# Substitutions at the interface of a nanobody with an archaeal DsrE family protein

The surface covered by the nanobody on this archaeal DsrE family protein was built from strands, their adjoining loops and neighbouring helices. It combined hydrophobic side chains and accessible backbone groups with acidic and basic residues.

Target sequence: MLMAGKLLVVITSGWDSFERARQGLRIARNLVKGRMVDEVGILFVGPGVTLLDTSVENYGVVERFLKELKEYGVLPRVCHGNLKVYGLENRFDKQLVVADDAATVVAEHISRGFTIATF

Starting nanobody (VHH) sequence: EVQLVESGGGVVQPGGSLRLSCAASGFTFSRYVMYWYRQAAGIERELIASIFRDIPLYYVDSVKGRFTISRDNSENTMYLQMNSLRAEDTGLYYCARGRYPGPTYSSDIEKLAEYWGQGTLVTVSS

Computed backbone of the complex, before any changes:
């Protein structure tokens, strides 16, 4: 019996390692568009939250991924505490990403048997 | 115990409007995606809209621009504003709660939701 899986993509890399973060976003988007797994979630933590700063010149690259994901009903969560640390509480698009408690998000996914991959 | 109670259905002429409500209890409302489904006679249930917190996630193409999903998490109530109603919108409208917390992609649309209300009937006829 073949069983498809459940993946939580945790984006930890910021702009100084953007290619790593971009691969995580690309994989999540492609899995969703291709319906290749049962479930996909996305969480931004640490330096990864800086990718969500709408004032950054290259934000449009990230925004494109987020809009594609939303078309499939995926709303990434972002660590509230890390948004505060980076001063981004009022600089992310609340229609594309939802602030939440990162530990709670991870616990919800662990309890449901998600594989967690960090980028 | 999870309970979902729909209201606001009725008979309306084509072009008219209705607002459906779904009162929810027995769970932490803000942690779950909420859904509206509809079912016409002899047809399988169709997902028509979904929402997480205040963010609409999905509308089926046939209702885009005409229907608006919303929710008031402080009152544990979800709404569906239906404008420009057409005969093909006739059916039994169900609210439903996601099976698990969080707005996570699932490839199985029919297994997105678990707990269901009894439905409220919408009839669009001239």
């Amino acid at each position: 019996m073949l069983m498809a899986g459940k993946l939580l993509v945790v984006i930890t890399s910021g702009w100084d390692s953007f290619e790593r973060a971009r691969q995580g976003l690309r994989i999540a988007r492609n899995l969703v568009k291709g319906r290749m797994v049962d479930e996909v979630g996305i969480l931004f933590v640490g330096p990864g939250v800086t990718l969500l700063d709408t004032s950054v010149e290259n934000y449009g690259v990230v925004e494109r991924f987020l809009k594609e994901l939303k078309e499939y009903g995926v709303l990434p969560r972002v660590c509230h505490g890390n948004l505060k640390v980076y001063g981004l509480e009022n600089r992310f698009d609340k229609q594309l990403v939802v602030a939440d408690d990162a530990a709670t998000v991870v616990a919800e996914h662990i309890s449901r048997g998600f594989t967690i991959a960090t980028f | 115990e999870v309970q979902l109670v729909e209201s606001g259905g009725g008979v309306v002429q084509p072009g008219g409007s209705l607002r459906l409500s779904c009162a929810a209890s027995g769970f932490t409302f803000s942690r779950y995606v909420m859904y509206w489904y509809r079912q016409a006679a002899g047809i399988e249930r169709e997902l028509i809209a979904s929402i997480f917190r205040d963010i609409p996630l999905y509308y089926v193409d046939s209702v885009k621009g005409r229907f608006t999903i919303s929710r008031d998490n402080s009152e544990n109530t979800m709404y569906l504003q239906m404008n420009s109603l057409r005969a093909e919108d006739t059916g039994l409208y169900y609210c439903a709660r996601g099976r698990y917390p969080g707005p996570t992609y699932s490839s199985d649309i029919e297994k997105l939701a678990e707990y269901w209300g009894q439905g409220t009937l919408v009839t669009v006829s001239s």

Residues were numbered sequentially along each chain, without an antibody numbering scheme. In the starting binder, Arg31 of CDR1 formed salt bridges with target Asp100 and Glu108, while CDR2 lay against target Leu75, Gln95 and Val98. CDR3 ran from target Glu108 and Arg112 to Asp38 and Val40, where the two backbones were hydrogen bonded. All structures were computed, and every effect reported here reflects a predicted interface rather than a measurement. Each round modified the best design so far, termed the reference, and was compared with it.

## Round 1: S107A

The S107A variant was predicted to gain affinity. Ser107 in CDR3 had formed a backbone hydrogen bond with target Asp38. Alanine kept that bond, packed against Asp38 and added a backbone hydrogen bond to target Arg35, while binder Pro103 gained one to the backbone of target Leu75. A methyl group may have fitted this site more comfortably than a polar side chain. The variant became the reference.

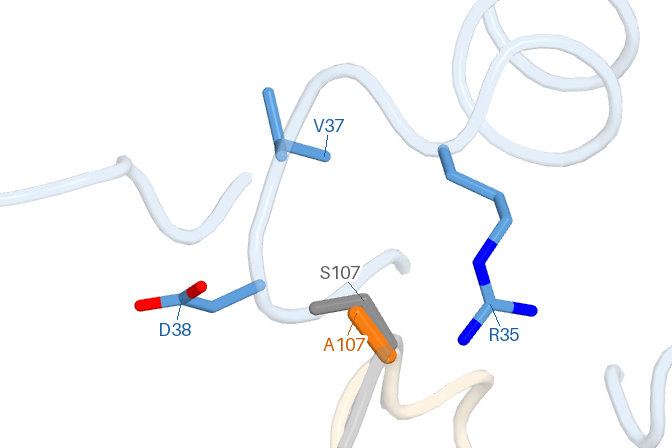
S107A beside target Arg35, Val37 and Asp38, with the old side chain in gray, the new one in orange and target residues in blue. Each close-up shows one of several predicted models, with close polar atoms joined by dashes; only those that persist from model to model count as bonds in the text.

## Round 2: P103W/Y105R/A107H

With P103W/Y105R/A107H, the nanobody ranked below the reference in predicted binding. These CDR3 positions had contacted target Leu75 and Arg77 (Pro103), Val32, Val40 and Val74 (Tyr105), and Arg35 and Asp38 (Ala107). The variant could not be placed reliably on the target. Added bulk or a charge among the valines could have been responsible.

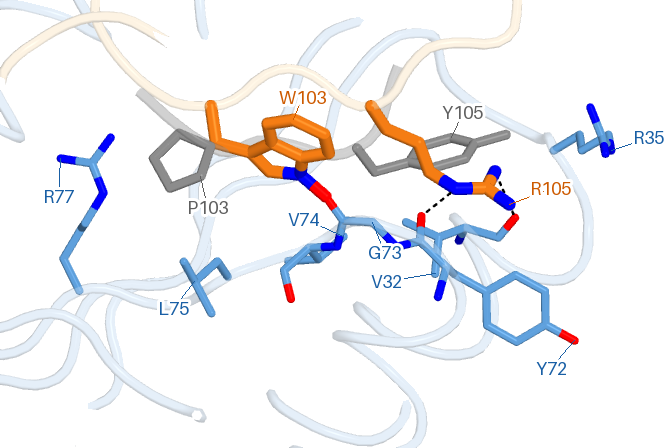
Y105R and P103W with target Val32, Val74, Leu75 and Arg77.

## Round 3: S106T

For target binding, S106T was predicted to be neutral. Ser106 in CDR3 only grazed target Asp38 and Glu39, as did threonine, although binder Tyr105 gained packing against Glu39. The extra methyl group apparently had little to engage, and the reference was retained.

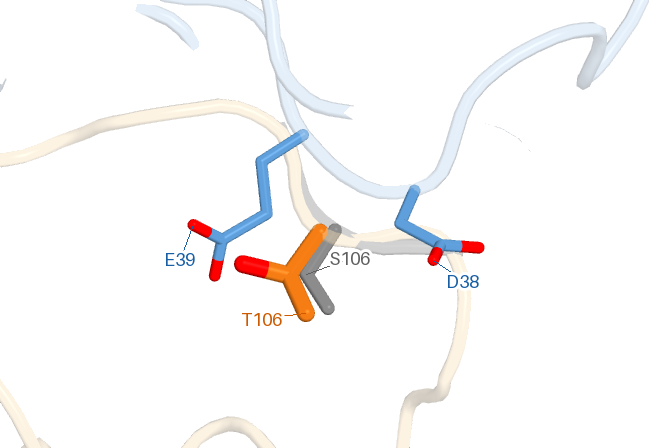
S106T beside target Asp38 and Glu39.

## Round 4: R31H

The R31H variant was predicted to lose much of its affinity. Binder Arg31 had paired with target Asp100 and Glu108 despite the nearby positive charge of target Arg77, whereas histidine yielded no dependable binding geometry. Being shorter and mostly uncharged at neutral pH, histidine probably could not sustain these salt bridges.

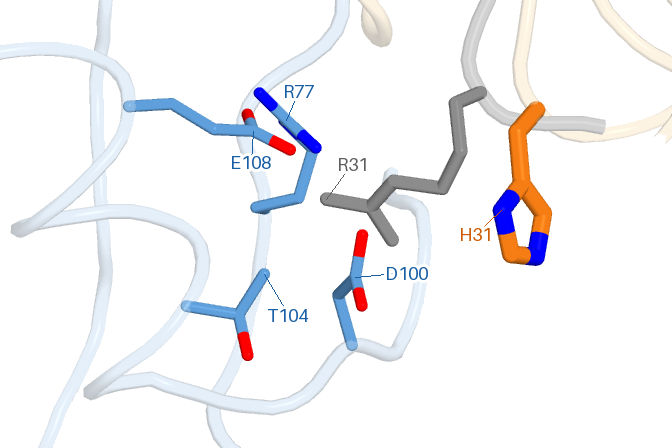
R31H among target Arg77, Asp100, Thr104 and Glu108.

## Round 5: I55V/P103A/Y105V

With I55V/P103A/Y105V, predicted binding fell far below that of the reference. Ile55 in CDR2 had rested against target Leu75 and Gln95, binder Pro103 against Leu75 and Arg77, and binder Tyr105 against the valine cluster. All three side chains became smaller, and the modelled complex became uncertain. Reduced hydrophobic contact was a plausible cause, but no individual substitution could be blamed.

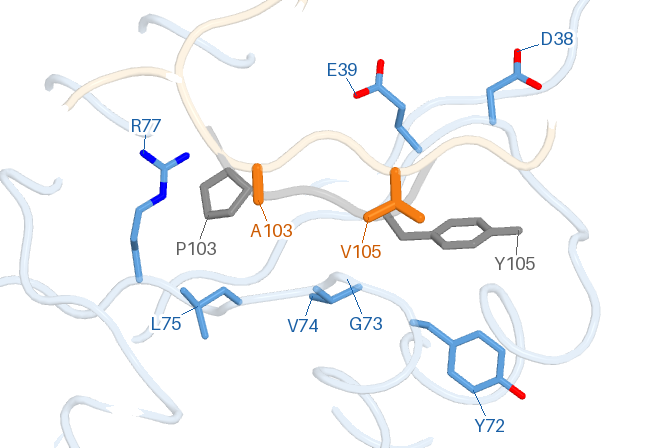
Y105V and P103A, overlaid on the reference pose, near target Tyr72, Val74, Leu75 and Arg77.

## Round 6: F52Y/I55R/Y105R

In terms of computed binding, F52Y/I55R/Y105R was strongly detrimental. Phe52 in CDR2 had covered target Leu75 and Val98, and binder Ile55 and Tyr105 had also met largely nonpolar surfaces. No reliable arrangement was found for the variant. Burying a hydroxyl group and two charges would presumably have required a costly loss of hydration.

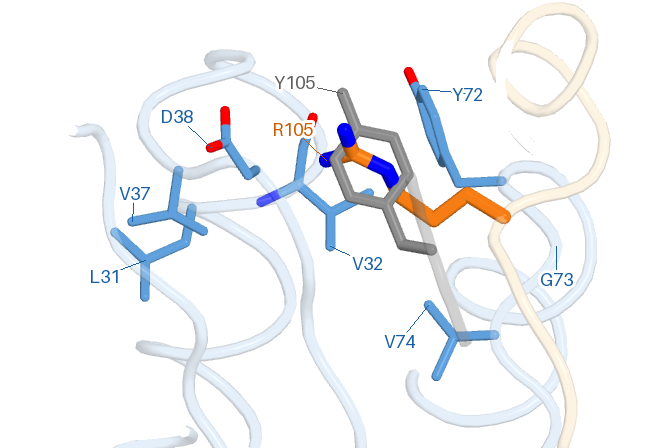
Y105R, superimposed on the reference pose, near target Val32, Val37, Tyr72 and Val74.

## Round 7: P103I/Y105L

The P103I/Y105L variant suffered a large loss of predicted affinity. The binder's proline ring on target Leu75 and Arg77 and its aromatic ring on the target valines both gave way to branched side chains, leaving its placement unresolved. Since both replacements were nonpolar, hydrophobicity alone seemed insufficient for this stretch of CDR3.

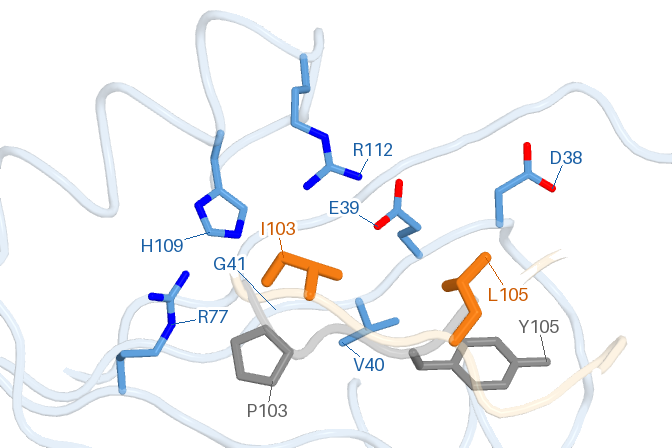
Y105L and P103I with target Glu39, Val40, Arg77 and His109.

## Round 8: R31Y/F52L/P101S

With R31Y/F52L/P101S, the design was expected to bind far less well than the reference. The substitutions removed the charge of binder Arg31, the Phe52 ring on target Leu75 and Val98, and the Pro101 ring on target Glu108. New contacts could not be assigned with confidence. The outcome agreed with round 4, although changes in all three CDRs may have contributed.

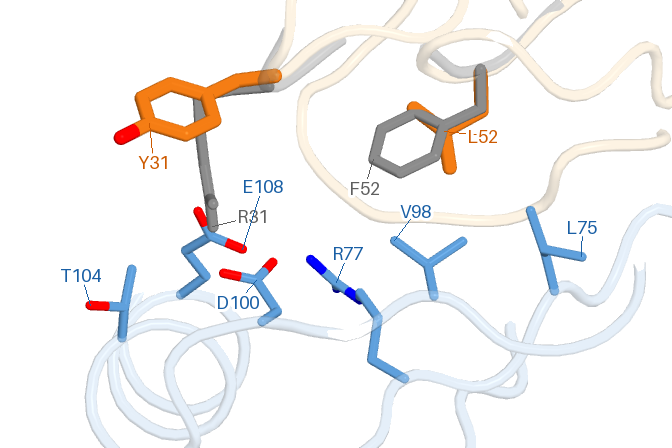
R31Y and F52L, laid onto the reference pose, with target Leu75, Val98, Asp100 and Glu108.

## Round 9: L57I/Y105F

As far as modelled binding went, L57I/Y105F was neutral. In CDR2, Ile57 preserved the contact with target Leu75 and added Gly73. Binder Phe105 kept the valine contacts and the backbone bond to target Val40, and also reached target Arg35 and Tyr72. Elsewhere, binder Thr104 met target His109, while binder Phe52 lost Leu75. The tyrosine hydroxyl thus appeared dispensable, but the additional contacts brought no net advantage and the pair was not adopted.

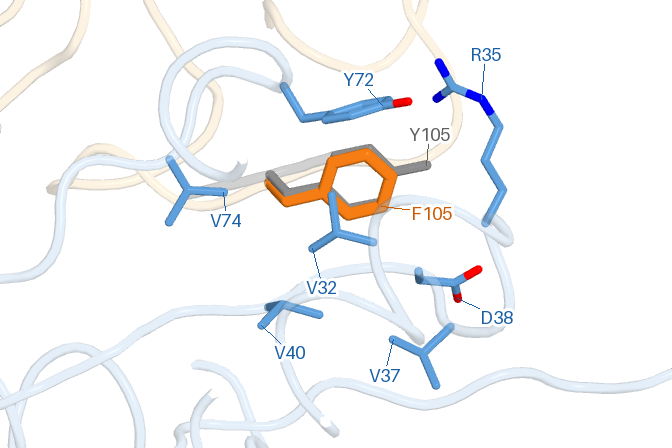
Y105F among target Val32, Arg35, Val40, Tyr72 and Val74.

## Round 10: P103I

The P103I variant lost predicted affinity sharply. Binder Pro103 had lain against target Leu75 and Arg77 and shared a backbone hydrogen bond with Leu75, but isoleucine gave no convincing complex. Its larger, β-branched side chain may have obstructed the close approach of the two backbones, which could also have accounted for round 7.

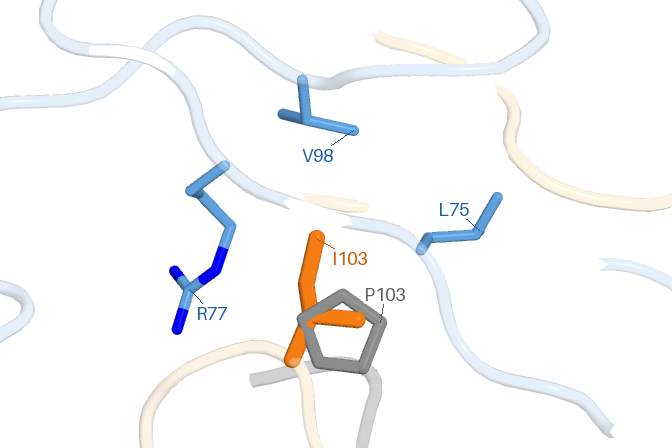
P103I beside target Leu75, Arg77 and Val98.

## Round 11: F52T/Y100K/G102A

With F52T/Y100K/G102A, the nanobody ranked far below the reference in computed binding. Binder Phe52 had contacted target Leu75 and Val98, while in CDR3 Tyr100 had leaned on target Arg112 and Gly102 had brushed target Arg77. The variant's position was uncertain. Lost aromatic packing, repulsion between lysine and Arg112, and crowding at the former glycine were all possible explanations.

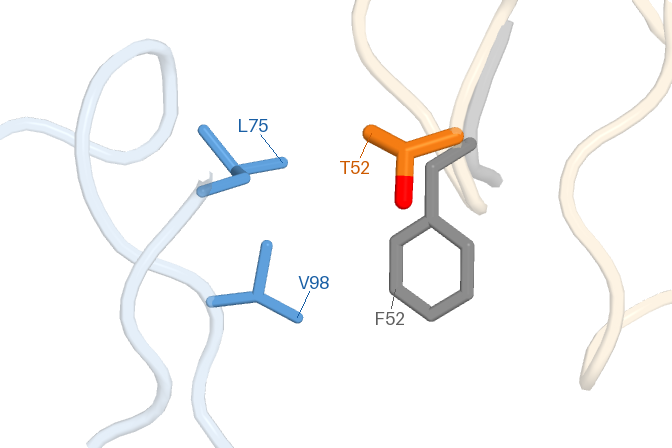
F52T, overlaid on the reference pose, beside target Leu75 and Val98.

## Round 12: I55P/Y105R

For binding to the target, I55P/Y105R was predicted to be very unfavourable. Binder Ile55 had engaged target Leu75 and Gln95, and Tyr105 the target valines, but no trustworthy interface emerged for their replacements. Proline may have distorted CDR2. Arginine at binder position 105 again accompanied a loss, although it had not been examined alone.

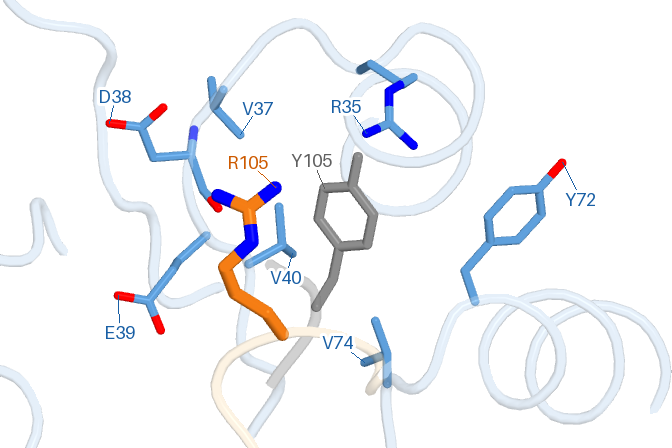
Y105R, superimposed on the reference pose, near target Arg35, Val40, Tyr72 and Val74.

## Round 13: Y105F/S106T/I109E

The Y105F/S106T/I109E variant gained predicted affinity. Binder Phe105 again extended its packing to target Arg35 and Tyr72, and Thr106 made only glancing contact with target Arg35, Asp38 and Glu39. Ile109 in CDR3 had lacked a steady partner, whereas glutamate formed a salt bridge with Arg35.

Because the first two substitutions had appeared in neutral variants, the new charge pair offered a reasonable explanation. I109E was not tested alone, however, so the gain could be assigned only to the combination. All three substitutions entered the reference.

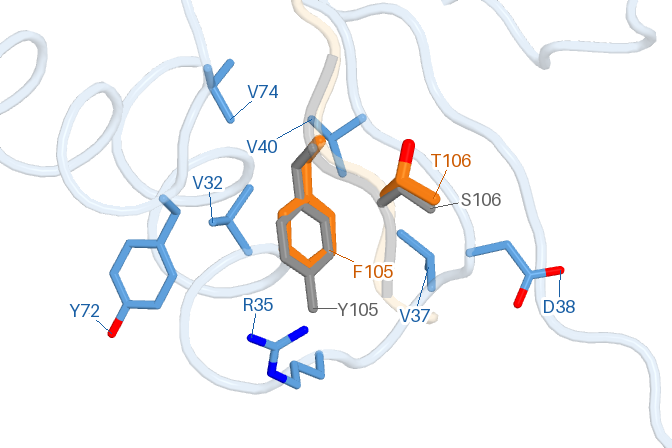
Y105F and S106T with target Val32, Arg35, Asp38, Val40 and Tyr72.

## Round 14: G102D

With G102D, expected binding dropped far below that of the new reference. Binder Gly102 had made only marginal contact with target Arg77, yet aspartate left the nanobody without a well-defined placement. Although an acid might in principle pair with that arginine, the loop probably depended on the small size or backbone freedom of glycine.

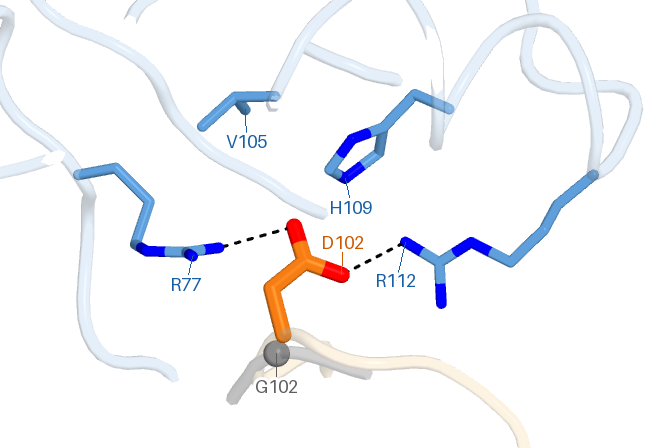
G102D near target Arg77, Val105, His109 and Arg112.

## Round 15: A107G

In terms of predicted binding, A107G was detrimental. Glycine preserved the backbone hydrogen bonds to target Arg35 and Asp38 but lost the packing that alanine had provided against Asp38. Together with round 1, this suggested that the methyl group itself was useful, both as a contact and perhaps as a restraint on the loop. Alanine was retained.

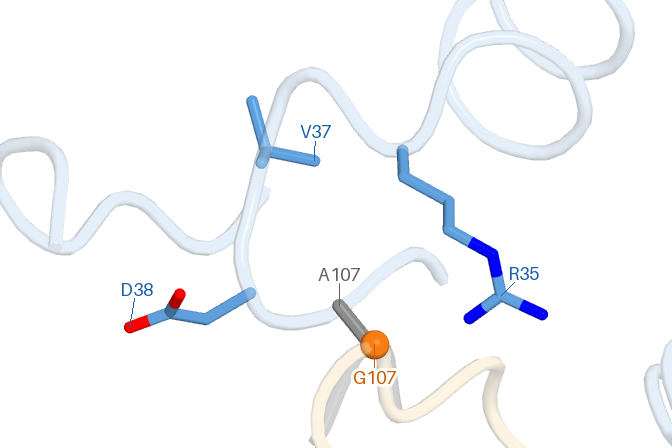
A107G beside target Arg35, Val37 and Asp38.

## Round 16: D54P

The D54P variant was computed to lose affinity. Asp54 in CDR2 had only skimmed target Gln95, and proline had no consistent target contact. So small a difference in contacts did not explain the loss, though proline may have constrained the loop unfavourably.

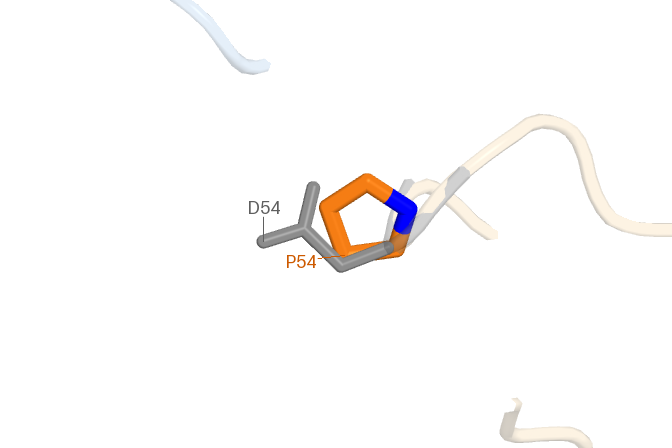
D54P, with no target residue close enough to be drawn.

## Round 17: Y100G/P103A

With Y100G/P103A, the nanobody ranked far above the reference in predicted binding. Binder Tyr100 had rested on target Arg112, which glycine scarcely reached. Binder Ala103 kept the backbone bond and packing with target Leu75 but gave up proline's contact with Arg77. Further along CDR3, Thr104 gained packing against target Glu39, and Phe105 lost target Val74.

The contacts alone did not account for so large a gain. Smaller, less restrictive residues may have allowed CDR3 to settle with less strain. Neither substitution was isolated, and P103A had also been present in the unfavourable combination of round 5. The pair was carried forward together.

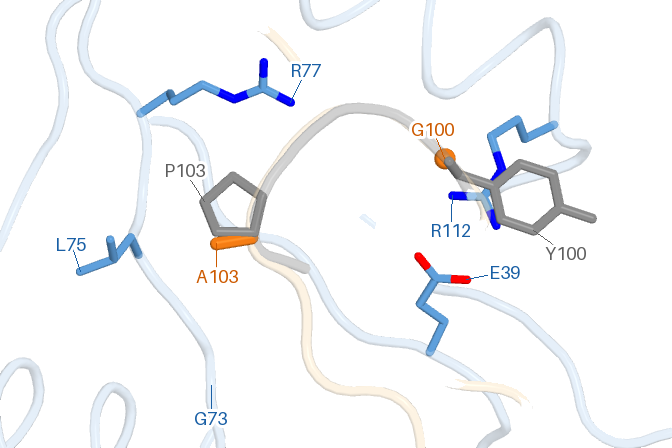
P103A and Y100G with target Glu39, Leu75, Arg77 and Arg112.

## Round 18: I55T/F105W

For modelled binding, I55T/F105W was highly detrimental. Binder Ile55 had contacted target Leu75 and Gln95, and binder Phe105 had fitted among target Val32, Arg35, Val40 and Tyr72. The variant could not be positioned with confidence. Threonine may have been too small or polar, or tryptophan too large, and the two effects were not separable.

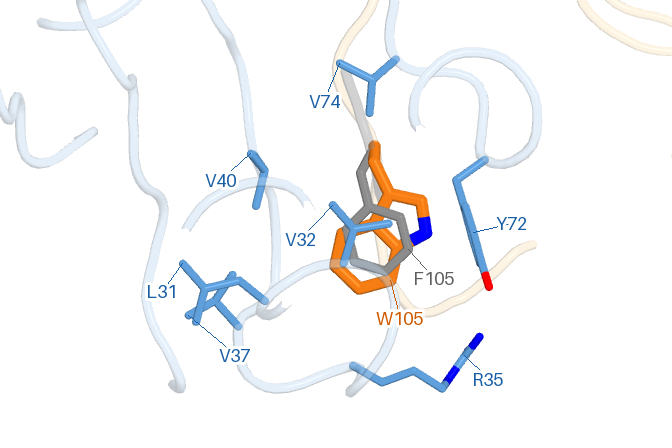
F105W among target Val32, Arg35, Val40 and Tyr72.

## The final design and the preferences of the target

The best design was that of round 17, which carried Y100G/P103A/Y105F/S106T/S107A/I109E, all in CDR3. Its interface was modelled confidently, and it was predicted to bind far better than the starting nanobody.

Final sequence: EVQLVESGGGVVQPGGSLRLSCAASGFTFSRYVMYWYRQAAGIERELIASIFRDIPLYYVDSVKGRFTISRDNSENTMYLQMNSLRAEDTGLYYCARGRGPGATFTADEEKLAEYWGQGTLVTVSS

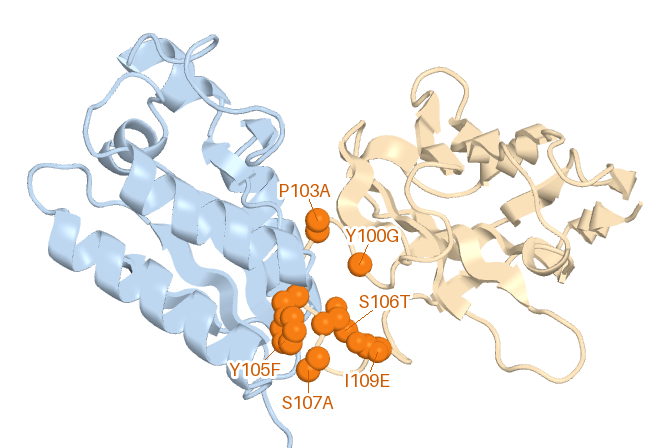
The whole final complex, with the target in pale blue, the binder in pale orange and side chains that differ from the start as orange spheres.

The predictions favoured a CDR3 whose backbone was hydrogen bonded to target Leu75, Val40 and Asp38 through binder positions 103, 105 and 107. Alanine suited position 107 better than serine or glycine, and Ala103 was favoured together with Gly100. Position 105 accommodated phenylalanine or tyrosine against target Val32 and Val40, while an acidic residue at 109, introduced as part of a beneficial combination, complemented target Arg35.

Outside CDR3, the favoured designs kept Arg31 opposite target Asp100 and Glu108, and hydrophobic Phe52, Ile55 and Leu57 over the patch around target Leu75 and Val98. Single substitutions argued against histidine at binder position 31, proline at 54, aspartate at 102 and isoleucine at 103. Combined substitutions argued, less directly, against smaller or more polar residues at 52 and 55, and against charged, aliphatic or oversized residues at 105. Overall, the predictions favoured small side chains where the backbones met, a moderately sized aromatic ring on the valine cluster, and complementary charges on either side.